A nanobody against a putative cro-like protein from Lactobacillaceae

The surface that the nanobody covers on this putative cro-like protein from Lactobacillaceae combines a helical face, rich in arginines and bearing exposed aromatic rings, with neighbouring loops and a stretch near the N-terminus. All structures and binding effects described here come from computation rather than measurement.

The target sequence is: MKKEINLALIRERRLKRGFSNEDMAKSLGLASSDKYFRREHGIYKFQASELPALSKKLGIPLEKFFI

The starting nanobody is: QVQLVESGGGLVQAGGSLRLSCAVSGRTLGDYLVGWFRQAPGKEREFVATIDWVEGYTLYADSVKGRFTISRDTAKNMVFLQMNSLKIEDTALYYCAVRGPGYFTNTGRTSSPDYWGQGTQVTVSS

A model of the two together, with the target as the first chain:
């Protein structure tokens, strides 16, 4: 099983809930909206410590992130 | 298949402006990133700017912030790069590129674009 994160699911849910990149960055404790943008598009990796906040913000159980 | 055709390159004096265009064809851009990359002689290809097709969110390399503006026309499937206050070090072959649809993963390996244009030359002279 690959331990990769389903970025498409994260993006789909964020768009559906109407959260901006800035909203997400704040929720994850990231310094800027650019840092969230890079994570959502696979330019930079989500850190393990960020996943609980991501799960809470998007209403996605942690296990559902992995594919 | 996605096809990318860049245009608008040329010779310009330092301090001048150019507008690059990229026509994207072959399919409707949905959940794609469209961006510009450049390669100067003797250097590695580097990121310049990208735009999130759905939301219009833009990201710029630090070296071009405040001087370059990326934009898109969703109706015409076009992306533009307005380049102002050009410097000699902006001289490069500029590529339009697209990261295609589908599954993204939390690995650095998915950061590279899926499709590239042939490039358009920008030459900035003193």
């Amino acid at each position: 099983m690959k331990k990769e994160i389903n970025l498409a699911l994260i993006r789909e849910r964020r768009l559906k809930r109407g959260f901006s990149n800035e909203d997400m960055a704040k929720s994850l404790g990231l310094a800027s909206s650019d840092k969230y943008f890079r994570r959502e598009h696979g330019i930079y990796k989500f850190q393990a410590s960020e996943l609980p906040a991501l799960s809470k913000k998007l209403g996605i159980p942690l296990e559902k992130f992995f594919i | 298949q996605v096809q990318l055709v860049e245009s608008g390159g040329g010779l310009v004096q330092a301090g001048g402006s150019l507008r690059l265009s990229c026509a994207v064809s072959g399919r409707t851009l949905g959940d794609y990133l469209v961006g510009w990359f450049r390669q100067a002689p003797g250097k590695e290809r580097e990121f310049v700017a990208t735009i999130d097709w759905v939301e219009g969110y833009t990201l710029y390399a630090d070296s071009v912030k405040g001087r370059f503006t990326i934009s898109r026309d969703t109706a015409k499937n076009m992306v533009f790069l307005q380049m102002n206050s050009l410097k000699i070090e902006d001289t490069a072959l500029y590529y339009c590129a697209v990261r295609g649809p589908g599954y993204f993963t939390n690995t650095g390996r998915t950061s590279s674009p899926d499709y590239w244009g042939q490039g358009t030359q920008v030459t900035v002279s003193s």

Residues are numbered sequentially along each chain, without an antibody numbering scheme. Initially, the binder's CDR1 and CDR2 meet the helical face around the target's Arg11, Phe37 and His41, while CDR3 reaches toward Glu4, Ile5 and Leu7. Each mutant is made from the best design so far and compared with it.

The first mutation, L59Q, replaces a CDR2 leucine that rests against the target's Asp34, Phe37 and Arg38. Predicted affinity falls sharply. No reliable pose emerges, but a polar amide is probably a poor substitute for leucine against an aromatic ring.

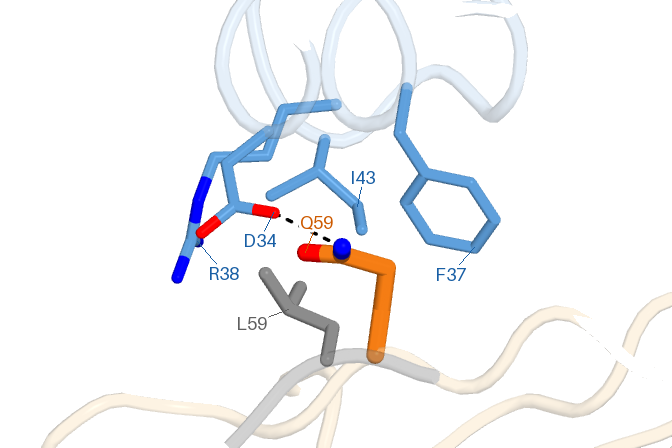
L59Q beside target Asp34, Phe37, Arg38 and Ile43, with the old side chain gray, the new one orange and target residues blue. In every panel, a dashed line is a polar contact in that particular model; the discussion ignores those that don't recur across predictions.

Y32E changes a CDR1 tyrosine that has no stable contact with the target. With it in place, the binder is predicted to bind better. The glutamate makes no stable contact either, so the interface does not explain the gain, although added negative charge might suit this arginine-rich face. Y32E is carried forward.

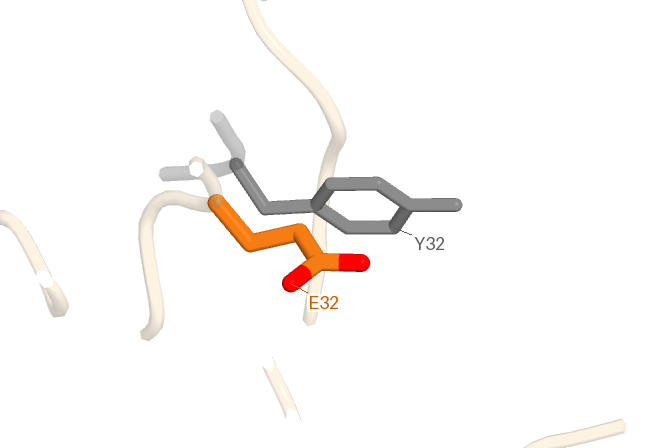
Y32E, with no target residue close enough to be drawn.

L59F puts an aromatic ring in place of the leucine lying on the target's Asp34, Phe37 and Arg38. Binding is presumably much reduced, and the complex cannot be modelled with confidence. Since both a polar and a larger hydrophobic residue fare badly, this site seems to select for shape as well as hydrophobicity.

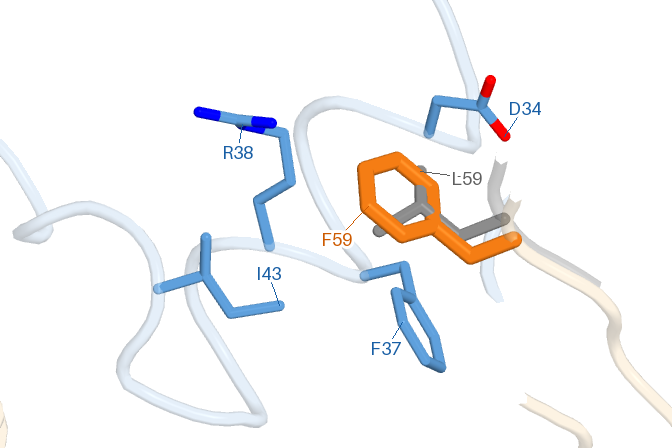
L59F beside target Asp34, Phe37, Arg38 and Ile43.

E55Q+Y103I alters two loops. In CDR2, Glu55 forms salt bridges with the target's Arg11 and Arg14 and lies against Leu15, whereas Tyr103 in CDR3 has no persistent contact in the best design so far. The mutant shows severely impaired binding in the prediction, with no dependable pose. Loss of the charge that pairs with the arginines is a likely cause, though the two mutations cannot be separated.

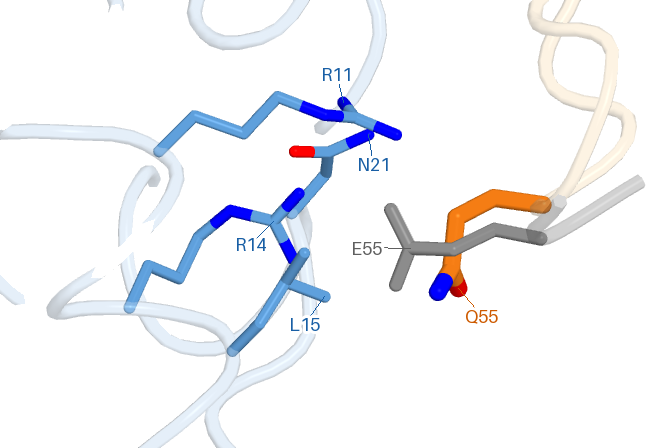
E55Q beside target Arg11, Arg14, Leu15 and Asn21.

Y57H replaces a CDR2 tyrosine that lies across the target's Asn21, Ser33, Asp34 and Phe37, hydrogen bonding to Ser33 and to both the side chain and backbone of Asp34. This mutant is expected to be a worse binder. Histidine still touches Ser33 and Phe37 and bonds to Asp34, but loses Asn21 and the other hydrogen bonds, and the binder's Glu55 now sits near the like-charged target Glu40. The smaller ring apparently cannot span the site.

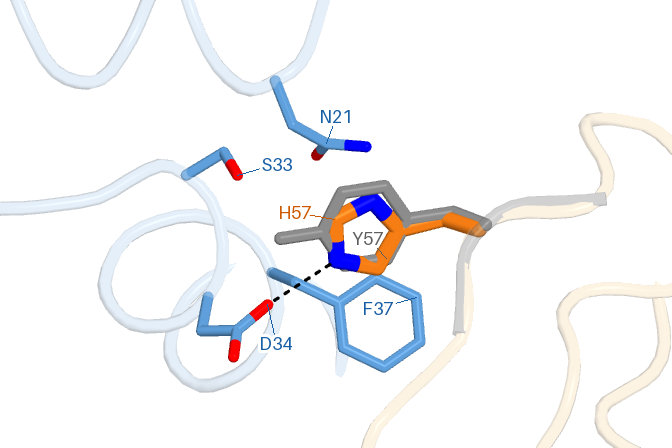
Y57H beside target Asn21, Ser33, Asp34 and Phe37.

L33K+Y57S changes the same tyrosine together with Leu33 of CDR1, which sits on the target's Phe37 and His41. Computed affinity drops steeply, and no convincing pose is found. Lysine would bring charge onto an aromatic patch and serine would leave the ring's space empty, so either could be responsible.

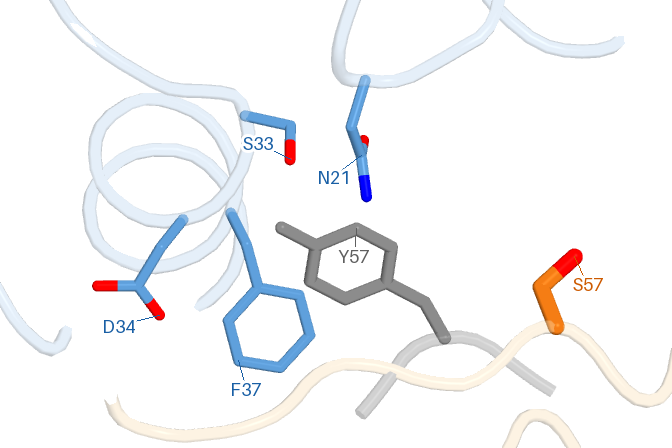
Y57S beside target Asn21, Ser33, Asp34 and Phe37.

F104Y adds a hydroxyl to a CDR3 phenylalanine that now only grazes the target's His41 and Gly42. The resulting binder is predicted to hold the target better. Tyr104 lies in a different place, against the target's Glu4 and Ile67, where a ring with a polar tip may suit the mixed surroundings. The gain comes despite the binder's Glu55 approaching the target's Glu40, and F104Y is retained.

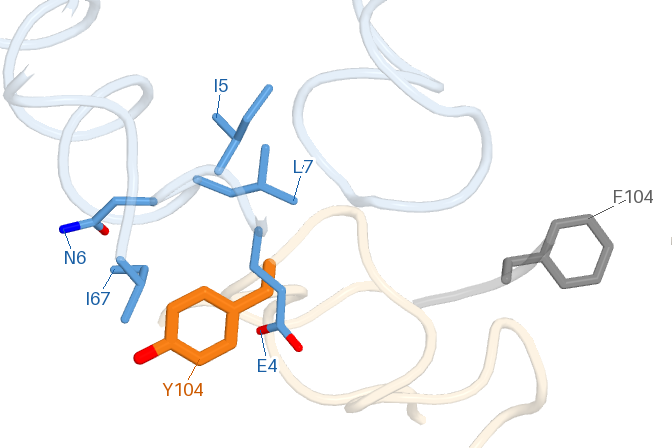
F104Y near target Glu4, Ile5, Asn6, Leu7 and Ile67, with the old binder superimposed on the new pose.

E55D shortens the glutamate that pairs with the target's Arg11 and Arg14, touches Leu15 and lies near Glu40. Modelled binding is greatly reduced, and the mutant has no trustworthy pose. Because the charge is unchanged, reach appears to matter: aspartate is one methylene shorter and may be unable to engage both arginines.

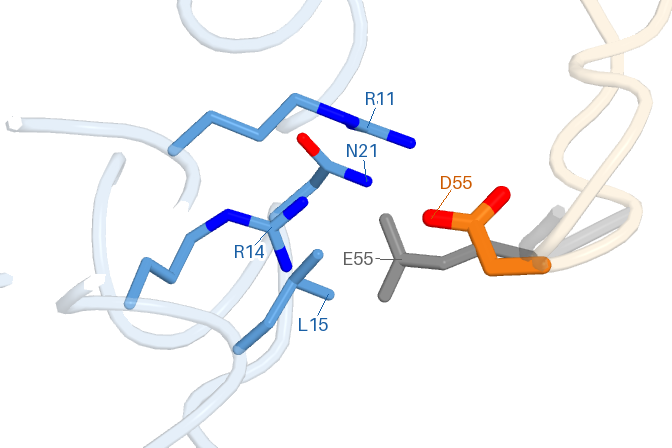
E55D near target Arg11, Arg14, Leu15 and Asn21, with the mutant superimposed on the earlier design's pose.

E55D+T107S combines that shortening at the arginines with a change to a CDR3 threonine that makes no lasting target contact. Predicted binding is badly impaired, again without a reliable pose. E55D alone suffices for such a loss, so little is learned about Ser107.

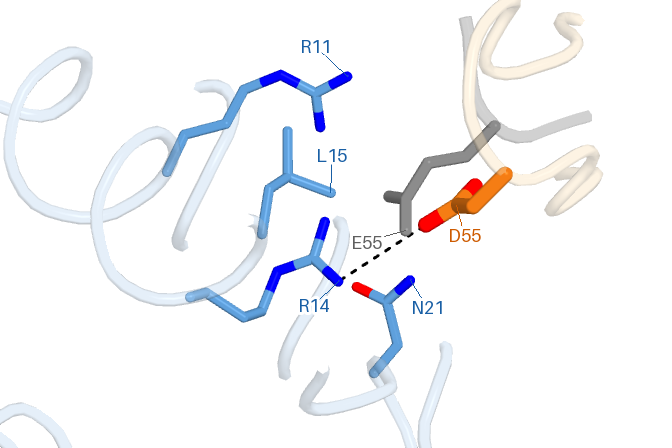
E55D from E55D+T107S beside target Arg11, Arg14, Leu15 and Asn21.

Y57D places a short acid where the tyrosine covers the target's Asn21, Ser33 and Phe37 and hydrogen bonds to Ser33 and Asp34. This mutant is computed to be a far worse binder and cannot be placed with confidence. Aspartate removes the ring and would probably repel Asp34. The milder loss with histidine is consistent with a site that prefers an aromatic residue.

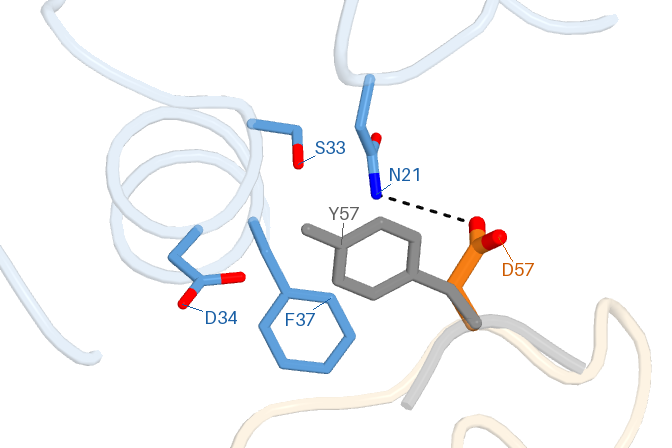
Y57D beside target Asn21, Ser33, Asp34 and Phe37.

G102L+T107S makes two changes in CDR3, where Gly102 only brushes the target's Leu7, Ala8 and His41 and Thr107 has no stable contact. Predicted affinity rises. Leu102 settles against Leu7, and Ser107 lightly touches the target's Lys45. The binder also gains backbone hydrogen bonds, from Tyr103 to the target's Ala8 and from Thr105 to Ile5. New hydrophobic contact and a better-aligned loop could explain the gain, but neither mutation is tested alone. Both are carried forward.

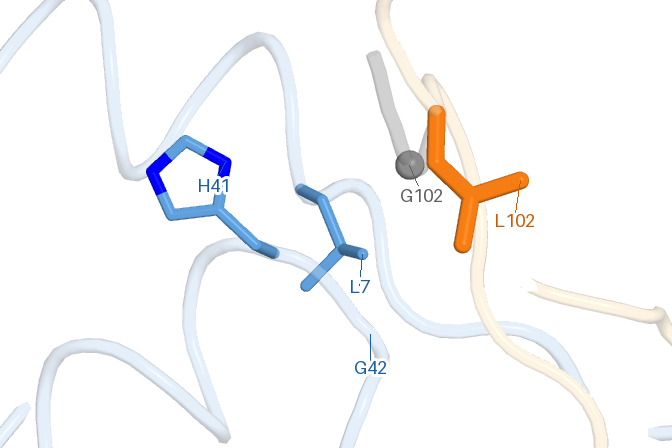
G102L beside target Leu7, His41 and Gly42.

P101L replaces the adjacent CDR3 proline, which has no persistent contact with the target. The binder is now expected to bind less well. Leu101 reaches the target's Arg11 and His41, and the binder's Asn106 meets Lys45, but Tyr103 loses its backbone hydrogen bonds to Leu7 and Ala8, and Tyr104 leaves Asn6. Proline probably holds the loop in a shape worth more than the added contacts.

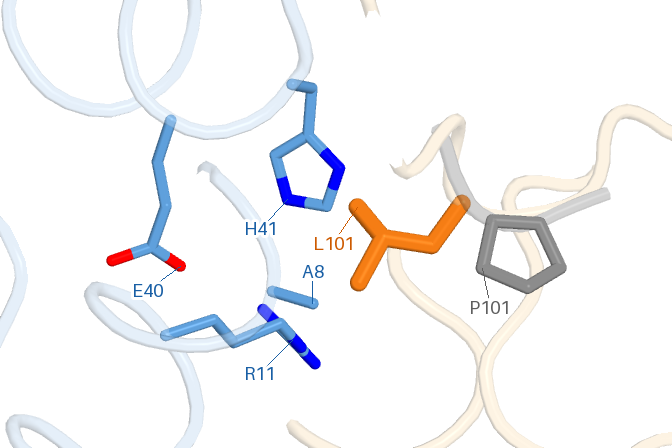
P101L beside target Ala8, Arg11, Glu40 and His41.

T105F enlarges a CDR3 threonine that touches the target's Leu7 and hydrogen bonds to the backbone of Ile5 through both its own backbone and its side chain. Binding is presumably maintained at about the same level. Phe105 gives up those interactions and lies on the target's Gly42 and Lys45 instead, which seems to be an even trade. The mutation is not kept.

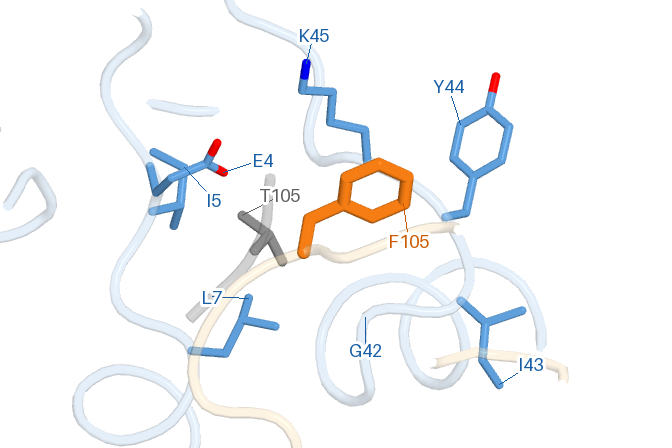
T105F among target Glu4, Ile5, Leu7, Gly42 and Lys45.

V54A+T105S trims both that threonine and a CDR2 valine that just grazes the target's Arg11. The complex shows essentially unchanged binding in the prediction. Ala54 still grazes Arg11, and Ser105 keeps the backbone pairing with Ile5 and the contact with Leu7, though not the side-chain hydrogen bond. Elsewhere, the binder's Asp31 loses Arg11 and Thr50 loses Phe37, suggesting that these interactions are not critical. Neither mutation is adopted.

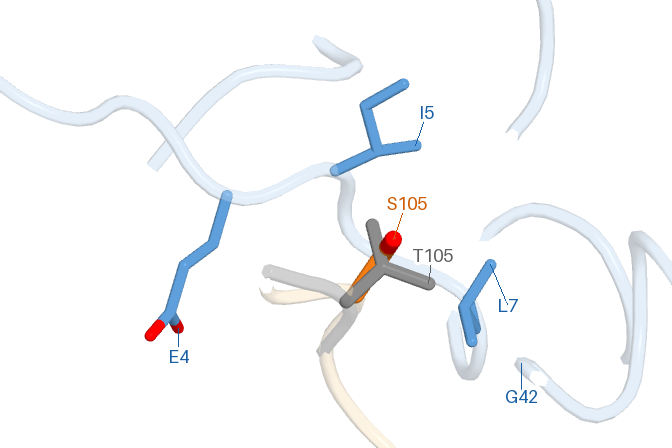
T105S beside target Glu4, Ile5, Leu7 and Gly42.

L29F+E55D enlarges a CDR1 leucine with no stable target contact and shortens the glutamate that bridges the target's Arg11 and Arg14. The mutant is predicted to be a much worse binder. Phe29 stays clear of the target, while Asp55 keeps Arg14 and Leu15 but loses Arg11, supporting the argument about reach. The binder's Val54 gains contact with Leu15, but Asp52 leaves Phe37 and nears the like-charged Glu40, and Leu102 and Tyr103 lose their hold on Leu7. Some of these shifts could stem from L29F.

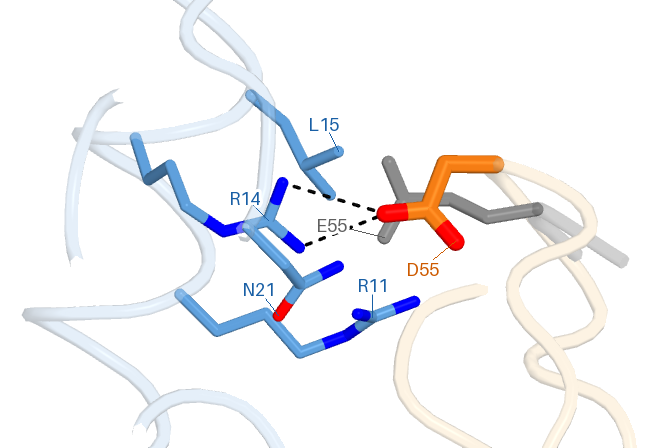
E55D from L29F+E55D beside target Arg11, Arg14, Leu15 and Asn21.

E55D is also tested alone with the current CDR3, removing the glutamate that spans the target's Arg11 and Arg14 beside Leu15. Computed affinity falls a long way, and no credible pose results. The gains in CDR3 apparently cannot make up for the shorter side chain.

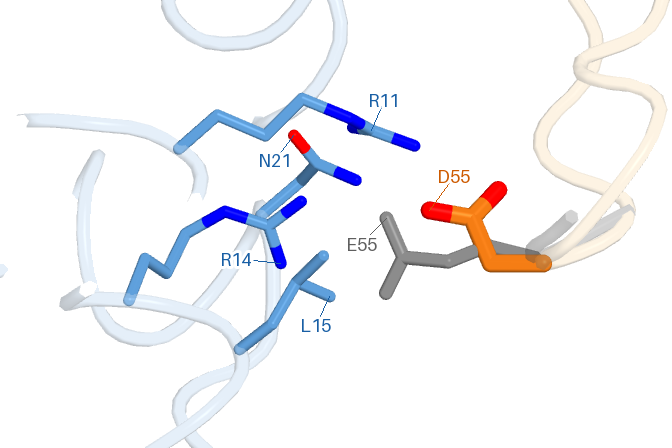
E55D near target Arg11, Arg14, Leu15 and Asn21, with the mutant laid over the earlier design's pose.

The best design overall carries Y32E+G102L+F104Y+T107S. It is predicted to bind far better than the starting nanobody, although its modelled interface is only moderately confident.

Its sequence is: QVQLVESGGGLVQAGGSLRLSCAVSGRTLGDELVGWFRQAPGKEREFVATIDWVEGYTLYADSVKGRFTISRDTAKNMVFLQMNSLKIEDTALYYCAVRGPLYYTNSGRTSSPDYWGQGTQVTVSS

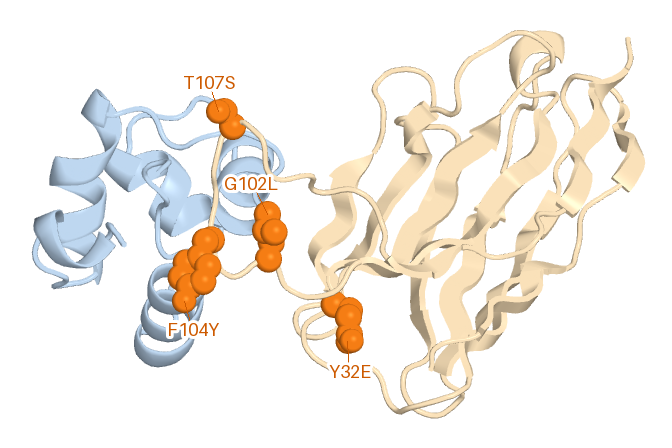
The whole final complex, with the target pale blue, the binder pale orange and the side chains that differ from the start as orange spheres.

On the helical face, the predictions favor keeping the original chemistry. The target's Arg11 and Arg14 call for an acid with the reach of glutamate at binder position 55, with Asp52 also pairing with Arg11. Around the target's Phe37, the favored residues are tyrosine at 57, which adds hydrogen bonds to Ser33 and Asp34, and leucine at 59, with Leu33 covering Phe37 and His41.

Along the target's N-terminal stretch, the predictions favor a CDR3 that pairs its backbone with Ile5, Leu7 and Ala8. This involves proline at 101, leucine at 102 against Leu7 (tested only alongside Ser107), and tyrosine at 104 against Glu4, Asn6 and Ile67. Position 105 is tolerant, and glutamate is preferred to tyrosine at 32 without steady target contact. The changes to avoid are shortening Glu55 and probably neutralizing it, shrinking Tyr57, making Leu59 polar or bulkier, and trading Pro101 for side-chain contacts at the expense of backbone pairing.